An antibody against a Dabb family protein from Mycetocola

The target is a Dabb family protein from Mycetocola: MTVRHFVTWKLAAEDAATRAADAEGIRTNLEALVGVVPGLRALSVHANTLYPENNWDIILESELDDAEALAAYQVHPEHLKVVEYVKPRVTERASIDFAV

The starting antibody is given as its heavy and light variable domains, with residues numbered sequentially along each chain: VH: EVKLHQSGAELVNPGASVKISCKAPGYTFGDNLREWVKQRPGHGLEWIGEIFPEYGVTNYNEKFKDKATFTADTSSNTAYMQLSSLTSDDSAVYYCAKDLFAYWGQGTTVTVSS VL: DIELTQSPSSMYASLGERVTITCKASQDVKYMFNWFQQKPGKSPKTLIYHADTLADGVPSRFSGSGSGQDYSLIISSLEFEDMGIYYCLQSFGTPSTFGGGTKLELK

Computed backbone of the complex, before any changes:
């Protein structure tokens, strides 16, 4: 069963230039995991472009081979390194995972 | 200021093992990543590897995978590196670092006698 | 391994001078890039992490910039205490790798 993994964050920075740079850094580092982490089929990151006063700031959407692949992804050393990069740049995180 | 404290200098015989410790302040909970680096004159700095103590995950430079072993004690915020089967090539200053090299320890000199 | 080419390997500069040290990576390192200083007989001290973030306790005359493969460390007005060896470092790839260093000496 293919698994979809979605994560959304609120950025920590307040000024527009820093927020844009942080979003780009988060996107490029997460997207680079495709082809590195076994079982990660696709991963893309998008910045929110509408209703900034209501909406969260960035979203990750990804697809993994199965639940085992998702579990392995979460503890993969390359992913954990990206987590260390993301942590100081965000204040809140939410996620949804489901099989398809 | 976060300060990493490493164990003291070691003078050891060839073939022996040594275990270097690296302690972070207790109030830095939630902090997972510890990195290890070797520095010798004429050889620059070399990344040995890293440990994510919260997850029990290690990642080694292929060059050092048979030389170094990482462990950690999360209750004391202390990471360890054991170096085995020591030779003169292992004589160096060893550093630990934290959080993608945001902070560095003071270094531990290992001298392997002839 | 990702190779870092640091320039210059050594330089002389005067007090008050603006100093720029550069580092080029063999591939995009996605802002996972640090600058640190090491004085003779001392441990490394991180100056800049994540390409442009000033580390705690580092004077504001230090700054970092760059993206992709090209990164710079800037000292806006050199002070006597800034003498030492400066290194770049990337942590995007495995293994993490280091530049060859830049020895900064007073002119």
């Amino acid at each position: 069963m293919t698994v979809r993994h979605f994560v959304t964050w609120k950025l920590a920075a307040e000024d527009a230039a820093t927020r844009a740079a942080d979003a780009e850094g988060i996107r490029t580092n997460l997207e680079a995991l495709v082809g590195v982490v076994p079982g990660l089929r696709a991963l893309s990151v998008h910045a929110n472009t509408l209703y900034p006063e209501n909406n969260w700031d960035i979203i990750l959407e990804s697809e993994l081979d199965d639940a085992e692949a998702l579990a392995a992804y979460q503890v993969h050393p390359e992913h954990l390194k990206v987590v260390e990069y993301v942590k100081p740049r965000v204040t809140e995180r939410a996620s949804i995972d489901f099989a398809v | 200021e976060v300060k990493l404290h490493q164990s003291g200098a070691e003078l050891v015989n060839p073939g022996a093992s040594v275990k270097i410790s690296c302690k972070a302040p207790g109030y830095t909970f939630g902090d997972n990543l510890r990195e290890w680096v070797k520095q010798r004159p004429g050889h620059g700095l070399e990344w040995i590897g890293e440990i994510f103590p919260e997850y029990g995950v290690t990642n080694y430079n292929e060059k050092f995978k048979d030389k170094a072993t990482f462990t950690a004690d999360t209750s004391s915020n202390t990471a360890y590196m054991q170096l085995s089967s020591l030779t003169s090539d292992d004589s160096a200053v060893y550093y630990c670092a934290k959080d993608l090299f945001a902070y560095w320890g003071q270094g531990t000199t290992v001298t392997v006698s002839s | 391994d990702i190779e870092l080419t640091q320039s210059p390997s050594s330089m002389y500069a005067s007090l008050g001078e603006r100093v720029t040290i550069t580092c080029k990576a063999s591939q995009d390192v996605k802002y996972m890039f640090n600058w640190f200083q090491q004085k003779p007989g001392k441990s490394p001290k991180t100056l800049i992490y994540h390409a442009d973030t000033l580390a705690d306790g580092v004077p504001s005359r230090f700054s970092g910039s760059g993206s992709g493969q090209d990164y710079s460390l800037i000292i806006s007005s050199l002070e006597f205490e800034d003498m030492g060896i400066y290194y770049c470092l990337q942590s995007f790839g495995t293994p993490s790798t280091f530049g060859g260093g830049t020895k900064l000496e007073l002119k």

Nothing here was measured in a laboratory: the structures, and every effect on binding described below, are the output of a structure prediction model.

The first design makes two swaps, heavy N59K in CDR-H2 and light G93K in CDR-L3. It is predicted to impair binding, and the starting antibody stays the working design. Heavy N59 packs against target P77, but K59 finds no lasting partner. Light G93 gives a backbone hydrogen bond to target K81, and K93 keeps only a slight touch there. Nearby, light T94 loses its hydrogen bonds to target E78 and K81. A likely reason is that K93 brings a positive charge towards K81, which is also positive, without pairing with E78.

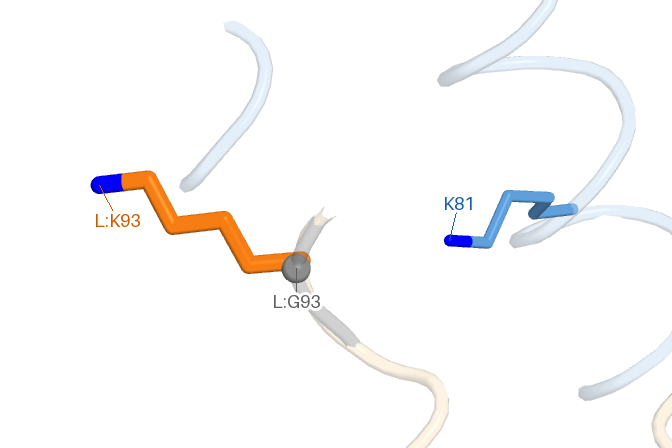
Light G93K beside target K81, with the old side chain in gray, the new one in orange and the target residue in blue. Dashes in these pictures mark polar contacts in a single prediction; the discussion ignores those that don't recur across predictions.

The next design combines light M32V in CDR-L1 with light T53D in CDR-L2. Predicted binding is sharply reduced, and neither swap is kept. In the working design, light M32 packs against target N29, K81 and Y85, while light T53 only grazes target R89. The variant's predicted pose is too uncertain for its contacts to be read. Valine is smaller than methionine and may cover less of the three residues that M32 reaches, but the effect of T53D cannot be separated from it.

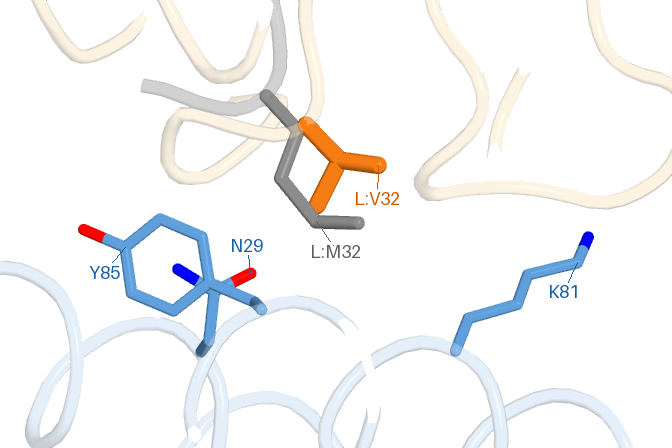
Light M32V, shown with target N29, K81 and Y85.

Light G93R and light T94S, neighbours in CDR-L3, are swapped together. This design is expected to be a stronger binder, and both swaps carry forward into a new working design. Where G93 offered a backbone hydrogen bond to target K81, the side chain of R93 now forms a salt bridge with target E78 and a hydrogen bond to the backbone of target A32. S94 keeps the hydrogen bonds of T94 to E78 and K81 and adds one from its backbone to E78. The pairing of opposite charges at E78 probably helps, though the two swaps are not tested apart.

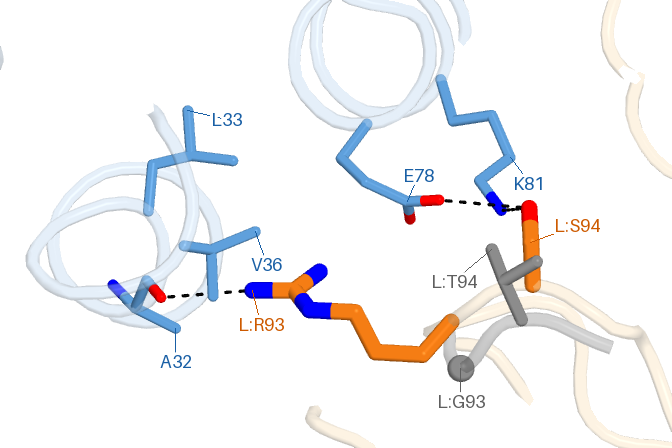
Light G93R and T94S, shown with target A32, L33, V36, E78 and K81.

Two heavy-chain swaps follow: G30E in CDR-H1 and F52L in CDR-H2. Predicted affinity decreases sharply, so the working design stands. Heavy F52 packs on target P77, L80 and K81; L52 holds on to L80 alone. Heavy E50 also loses its packing on K81. E30 comes only lightly near target K87, despite the opposite charge. Leucine lacks phenylalanine's broad aromatic ring, which may be why it covers less of this surface.

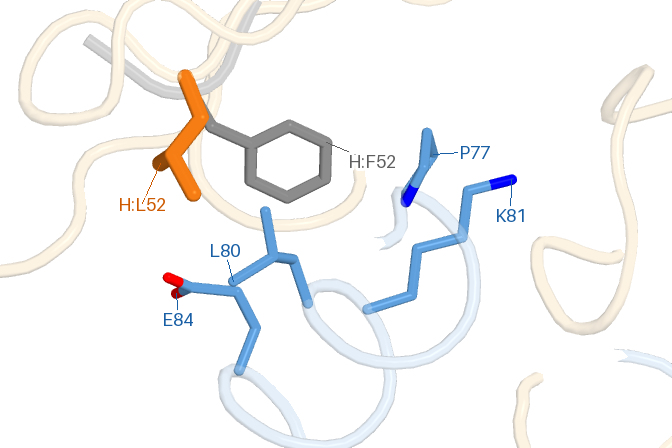
Heavy F52L, shown with target P77, L80, K81 and E84.

The following design pairs light A55Q in CDR-L2 with light R93G in CDR-L3. It is expected to be a weaker binder, and R93 is retained. Position 55 has no lasting contact with the target before or after the swap. At 93, the salt bridge to target E78 and the hydrogen bond to the backbone of A32 both vanish. Backbone hydrogen bonds from light S91 and F92 to target K81 appear, but do not make up the difference. The loss of the charged side chain is the likelier cause, since Q55 touches nothing.

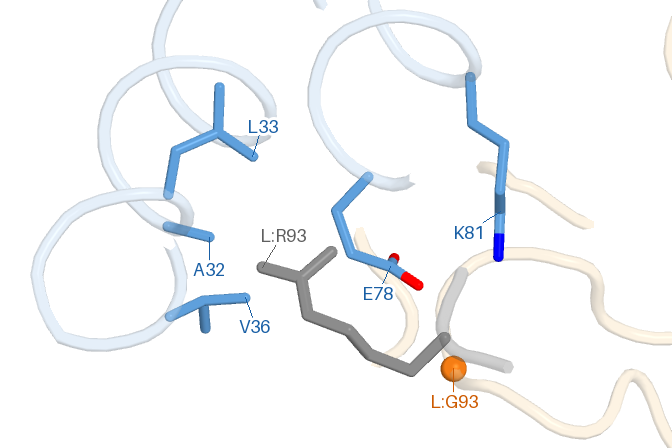
Light R93G, shown with target A32, L33, V36, E78 and K81.

Three swaps come together next: heavy L33V in CDR-H1, heavy A102K in CDR-H3 and light T53N in CDR-L2. The design is predicted to improve binding, and all three are carried forward. V33 still packs on target E84, as L33 did, and adds a backbone hydrogen bond to it. Its neighbour, heavy N32, gains a hydrogen bond to E84 as well. Light N53 hydrogen-bonds to target R89, where T53 had no lasting contact. K102 touches nothing on the target. The new polar contacts may account for the gain, but no single swap can claim it.

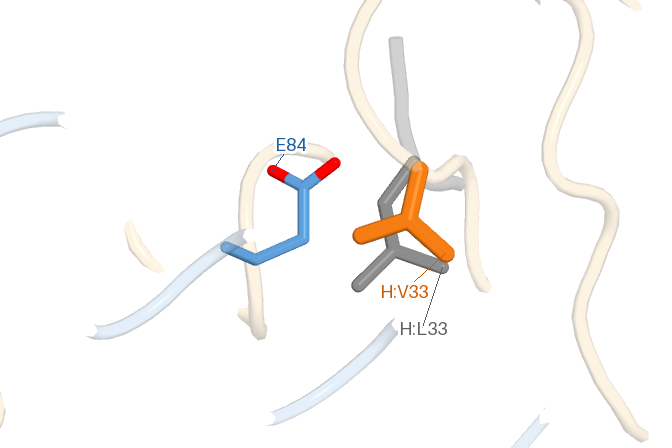
Heavy L33V, shown with target E84.

Another triple swap takes heavy G30H in CDR-H1, heavy F52D in CDR-H2 and light F92L in CDR-L3. Predicted binding is much reduced, and none of the three is kept. Before the change, heavy F52 packs on target P77, L80 and K81, light F92 packs on target A32, and heavy G30 makes no lasting contact. Afterwards the predicted pose is not reliable enough to interpret. One plausible difficulty is that D52 puts a small charged group where an aromatic ring had covered the nonpolar P77 and L80.

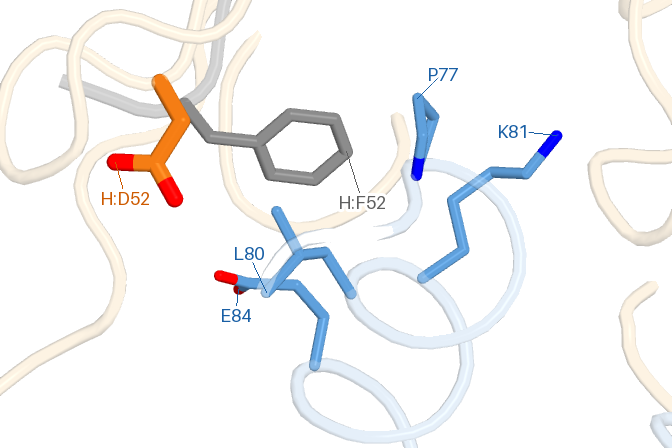
Heavy F52D laid onto the earlier design's pose, shown with target P77, L80, K81 and E84.

Light S91A and light R93I both fall in CDR-L3. Together they are predicted to impair binding, and the working design is unchanged. Position 91 makes the same faint contact with target K81 whether it is serine or alanine. I93 keeps the packing of R93 on target V36 but loses its packing and salt bridge with E78 and its hydrogen bond to the backbone of A32. Light M32 also lets go of target N29. Isoleucine has no charge to offer E78, which is a reasonable explanation for the drop.

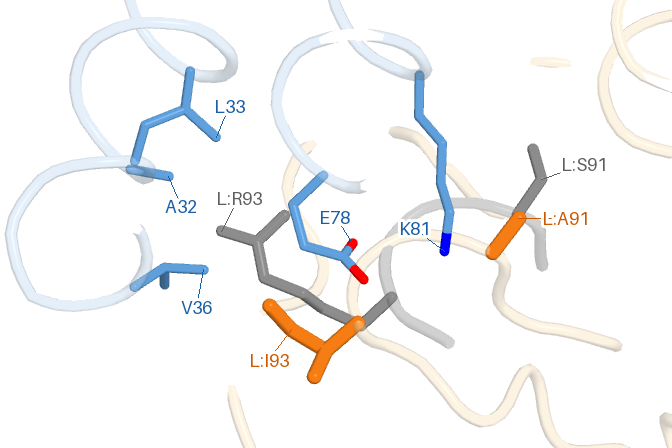
Light R93I and S91A, shown with target A32, L33, V36, E78 and K81.

Heavy V33L in CDR-H1, heavy K102Q in CDR-H3 and light R93G in CDR-L3 make up the next design. Predicted affinity decreases by a large margin, and the swaps are dropped. L33 still packs on target E84 but loses the backbone hydrogen bond, and heavy N32 loses its own bond to E84. Position 102 remains out of contact. G93 gives up the links to E78 and A32. On the heavy chain, a salt bridge to target K87 passes from E54 to D31. Losing polar and charged contacts at both E84 and E78 may explain the size of the fall, though the shares are unknown.

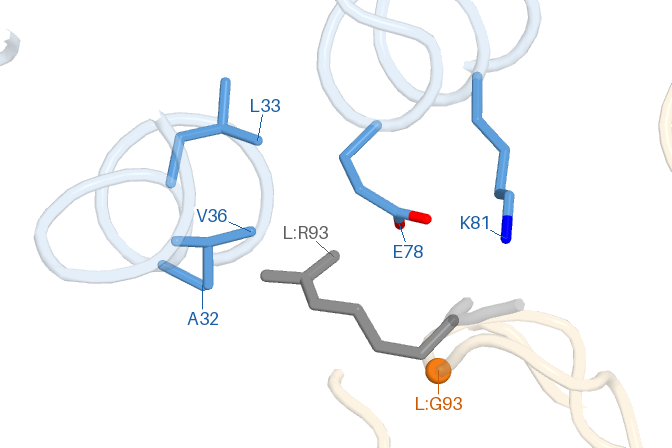
Light R93G, shown with target A32, L33, V36, E78 and K81.

Heavy N32R in CDR-H1 is paired with heavy V57F in CDR-H2. The result is expected to be a far weaker binder, and both positions keep their earlier residues. On contacts alone this is surprising. N32 makes one hydrogen bond to target E84, whereas R32 forms a salt bridge with E84, packs on it and hydrogen-bonds to its backbone. F57 packs on target L80, just as V57 does. R32 does sit near target K87, and repulsion between the two positive charges may contribute, but the contacts do not explain so large a loss.

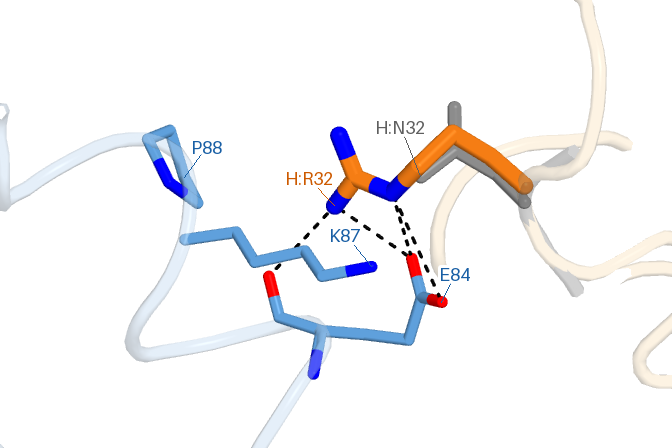
Heavy N32R, shown with target E84, K87 and P88.

The next design has heavy G30A in CDR-H1 and heavy E50K in CDR-H2. Predicted binding is greatly reduced, and the working design stays in place. G30 has no lasting contact to lose, while E50 packs on target K81. No dependable pose is predicted for the variant, so its new contacts remain unknown. Placing a lysine where E50 met K81 sets two positive charges near each other, a likely source of trouble.

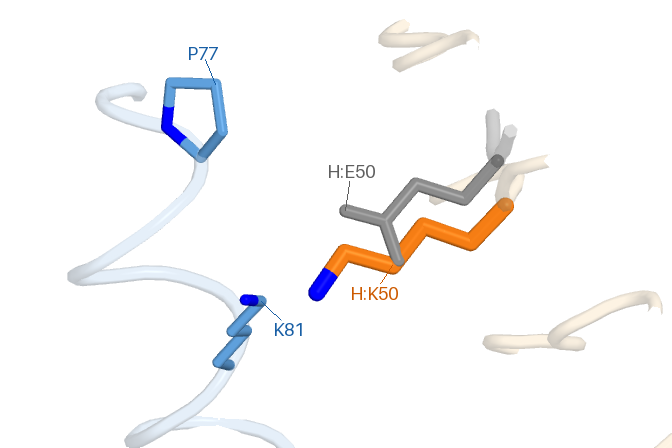
Heavy E50K, shown with target P77 and K81.

Three light-chain swaps are then made at once: K30G in CDR-L1, N53T in CDR-L2 and R93G in CDR-L3. The design is predicted to impair binding, and all three are set aside. K30 packs on target T28 and N29 and has a backbone hydrogen bond to N29; G30 merely brushes N29. T53 loses the hydrogen bond of N53 to target R89. G93 recovers a backbone hydrogen bond to K81 but forfeits the salt bridge with E78. Each swap removes a side chain's useful contacts, so the loss probably has more than one source.

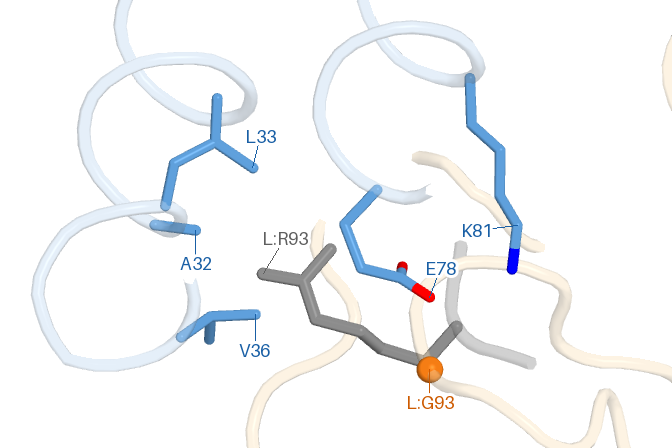
Light R93G, shown with target A32, L33, V36, E78 and K81.

Light K30R in CDR-L1 joins light D52H in CDR-L2. Predicted affinity increases, and both swaps enter the working design. R30 keeps everything K30 had, the packing on target T28 and N29 and the backbone hydrogen bond to N29, and adds a hydrogen bond to T28. Next to it, light Y31 now packs on T28 too. Position 52 has no lasting contact either way. Arginine's extra capacity for hydrogen bonding may favor it here, although D52H is never tested separately.

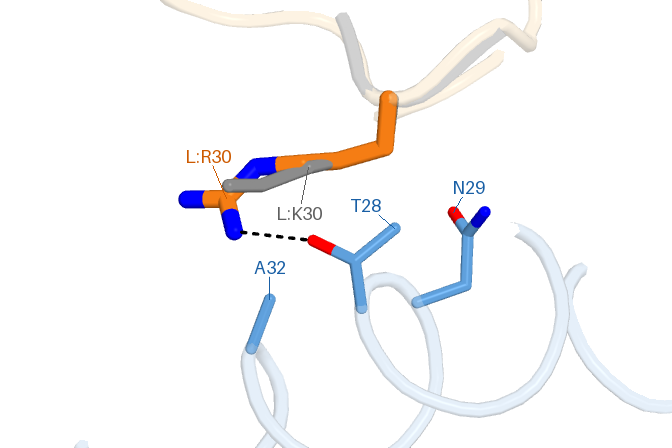
Light K30R, shown with target T28, N29 and A32.

Heavy F52R in CDR-H2 and light S94L in CDR-L3 are tried together. Predicted binding falls steeply, and neither is adopted. F52 packs on target P77, L80 and K81, while S94 hydrogen-bonds to E78 and K81. The variant's pose is too doubtful to show what replaces these contacts. R52 would bring a positive charge towards K81, and L94 has no side-chain group able to hydrogen-bond, so either swap could plausibly do harm.

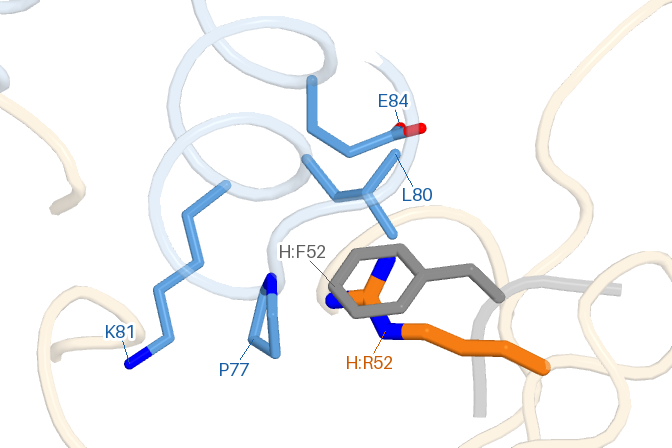
Heavy F52R, shown with target P77, L80, K81 and E84.

Heavy E50R and heavy Y55F both lie in CDR-H2. The pair is expected to be a much weaker binder, and the working design is retained. R50 still packs on target K81 but loses the salt bridge that E50 makes with it. F55 keeps the packing of Y55 on target L80 and adds V75. Elsewhere, heavy N32 and V33 lose their hydrogen bonds to E84, and heavy E54 its salt bridge with K87. Since F55 keeps its packing, the reversed charge facing K81 is the likelier problem.

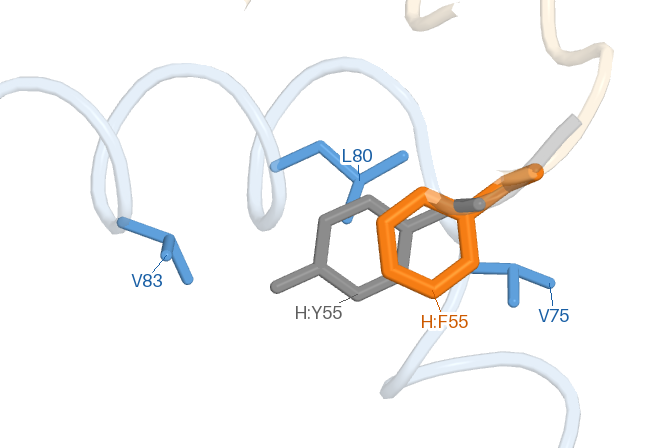
Heavy Y55F, shown with target V75, L80 and V83.

The best design overall is therefore the one that carries heavy L33V/A102K and light K30R/D52H/T53N/G93R/T94S, and it is predicted to bind far better than the starting antibody: VH: EVKLHQSGAELVNPGASVKISCKAPGYTFGDNVREWVKQRPGHGLEWIGEIFPEYGVTNYNEKFKDKATFTADTSSNTAYMQLSSLTSDDSAVYYCAKDLFKYWGQGTTVTVSS VL: DIELTQSPSSMYASLGERVTITCKASQDVRYMFNWFQQKPGKSPKTLIYHAHNLADGVPSRFSGSGSGQDYSLIISSLEFEDMGIYYCLQSFRSPSTFGGGTKLELK

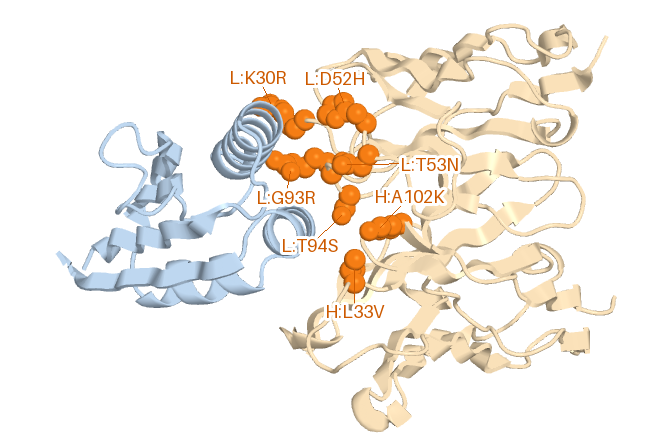
The whole final complex, with the target in pale blue, the binder in pale orange and the side chains that differ from the start as orange spheres.

What the predictions favor is a binder that matches the target's charges around a nonpolar patch. On the heavy chain, position 52 calls for an aromatic side chain over P77, L80 and K81; leucine, aspartate and arginine all appear in designs that fare far worse. Position 50 needs a negative charge facing K81, and both lysine and arginine there accompany large losses. Heavy N32 and V33 serve E84 through hydrogen bonds, and a bulkier, charged arginine at 32 is best avoided, though it was tried only alongside V57F.

On the light chain, position 93 has the most consistent record. Arginine reaches E78 and A32, while glycine, lysine and isoleucine all appear in weaker designs, always with other swaps. Position 94 suits a small hydroxyl side chain that hydrogen-bonds to E78 and K81. Position 30 favors a long, positively charged side chain along T28 and N29, and position 53 an asparagine that can reach R89. Methionine at 32 and phenylalanine at 92 are worth keeping, though the evidence against their replacements comes only from combined swaps.

The main things to avoid are positive charges set against K81 without a partner, and the loss of the aromatic ring over P77 and L80. Changes at heavy 102 and light 52 and 55 make no lasting contact, so their own effects remain unresolved.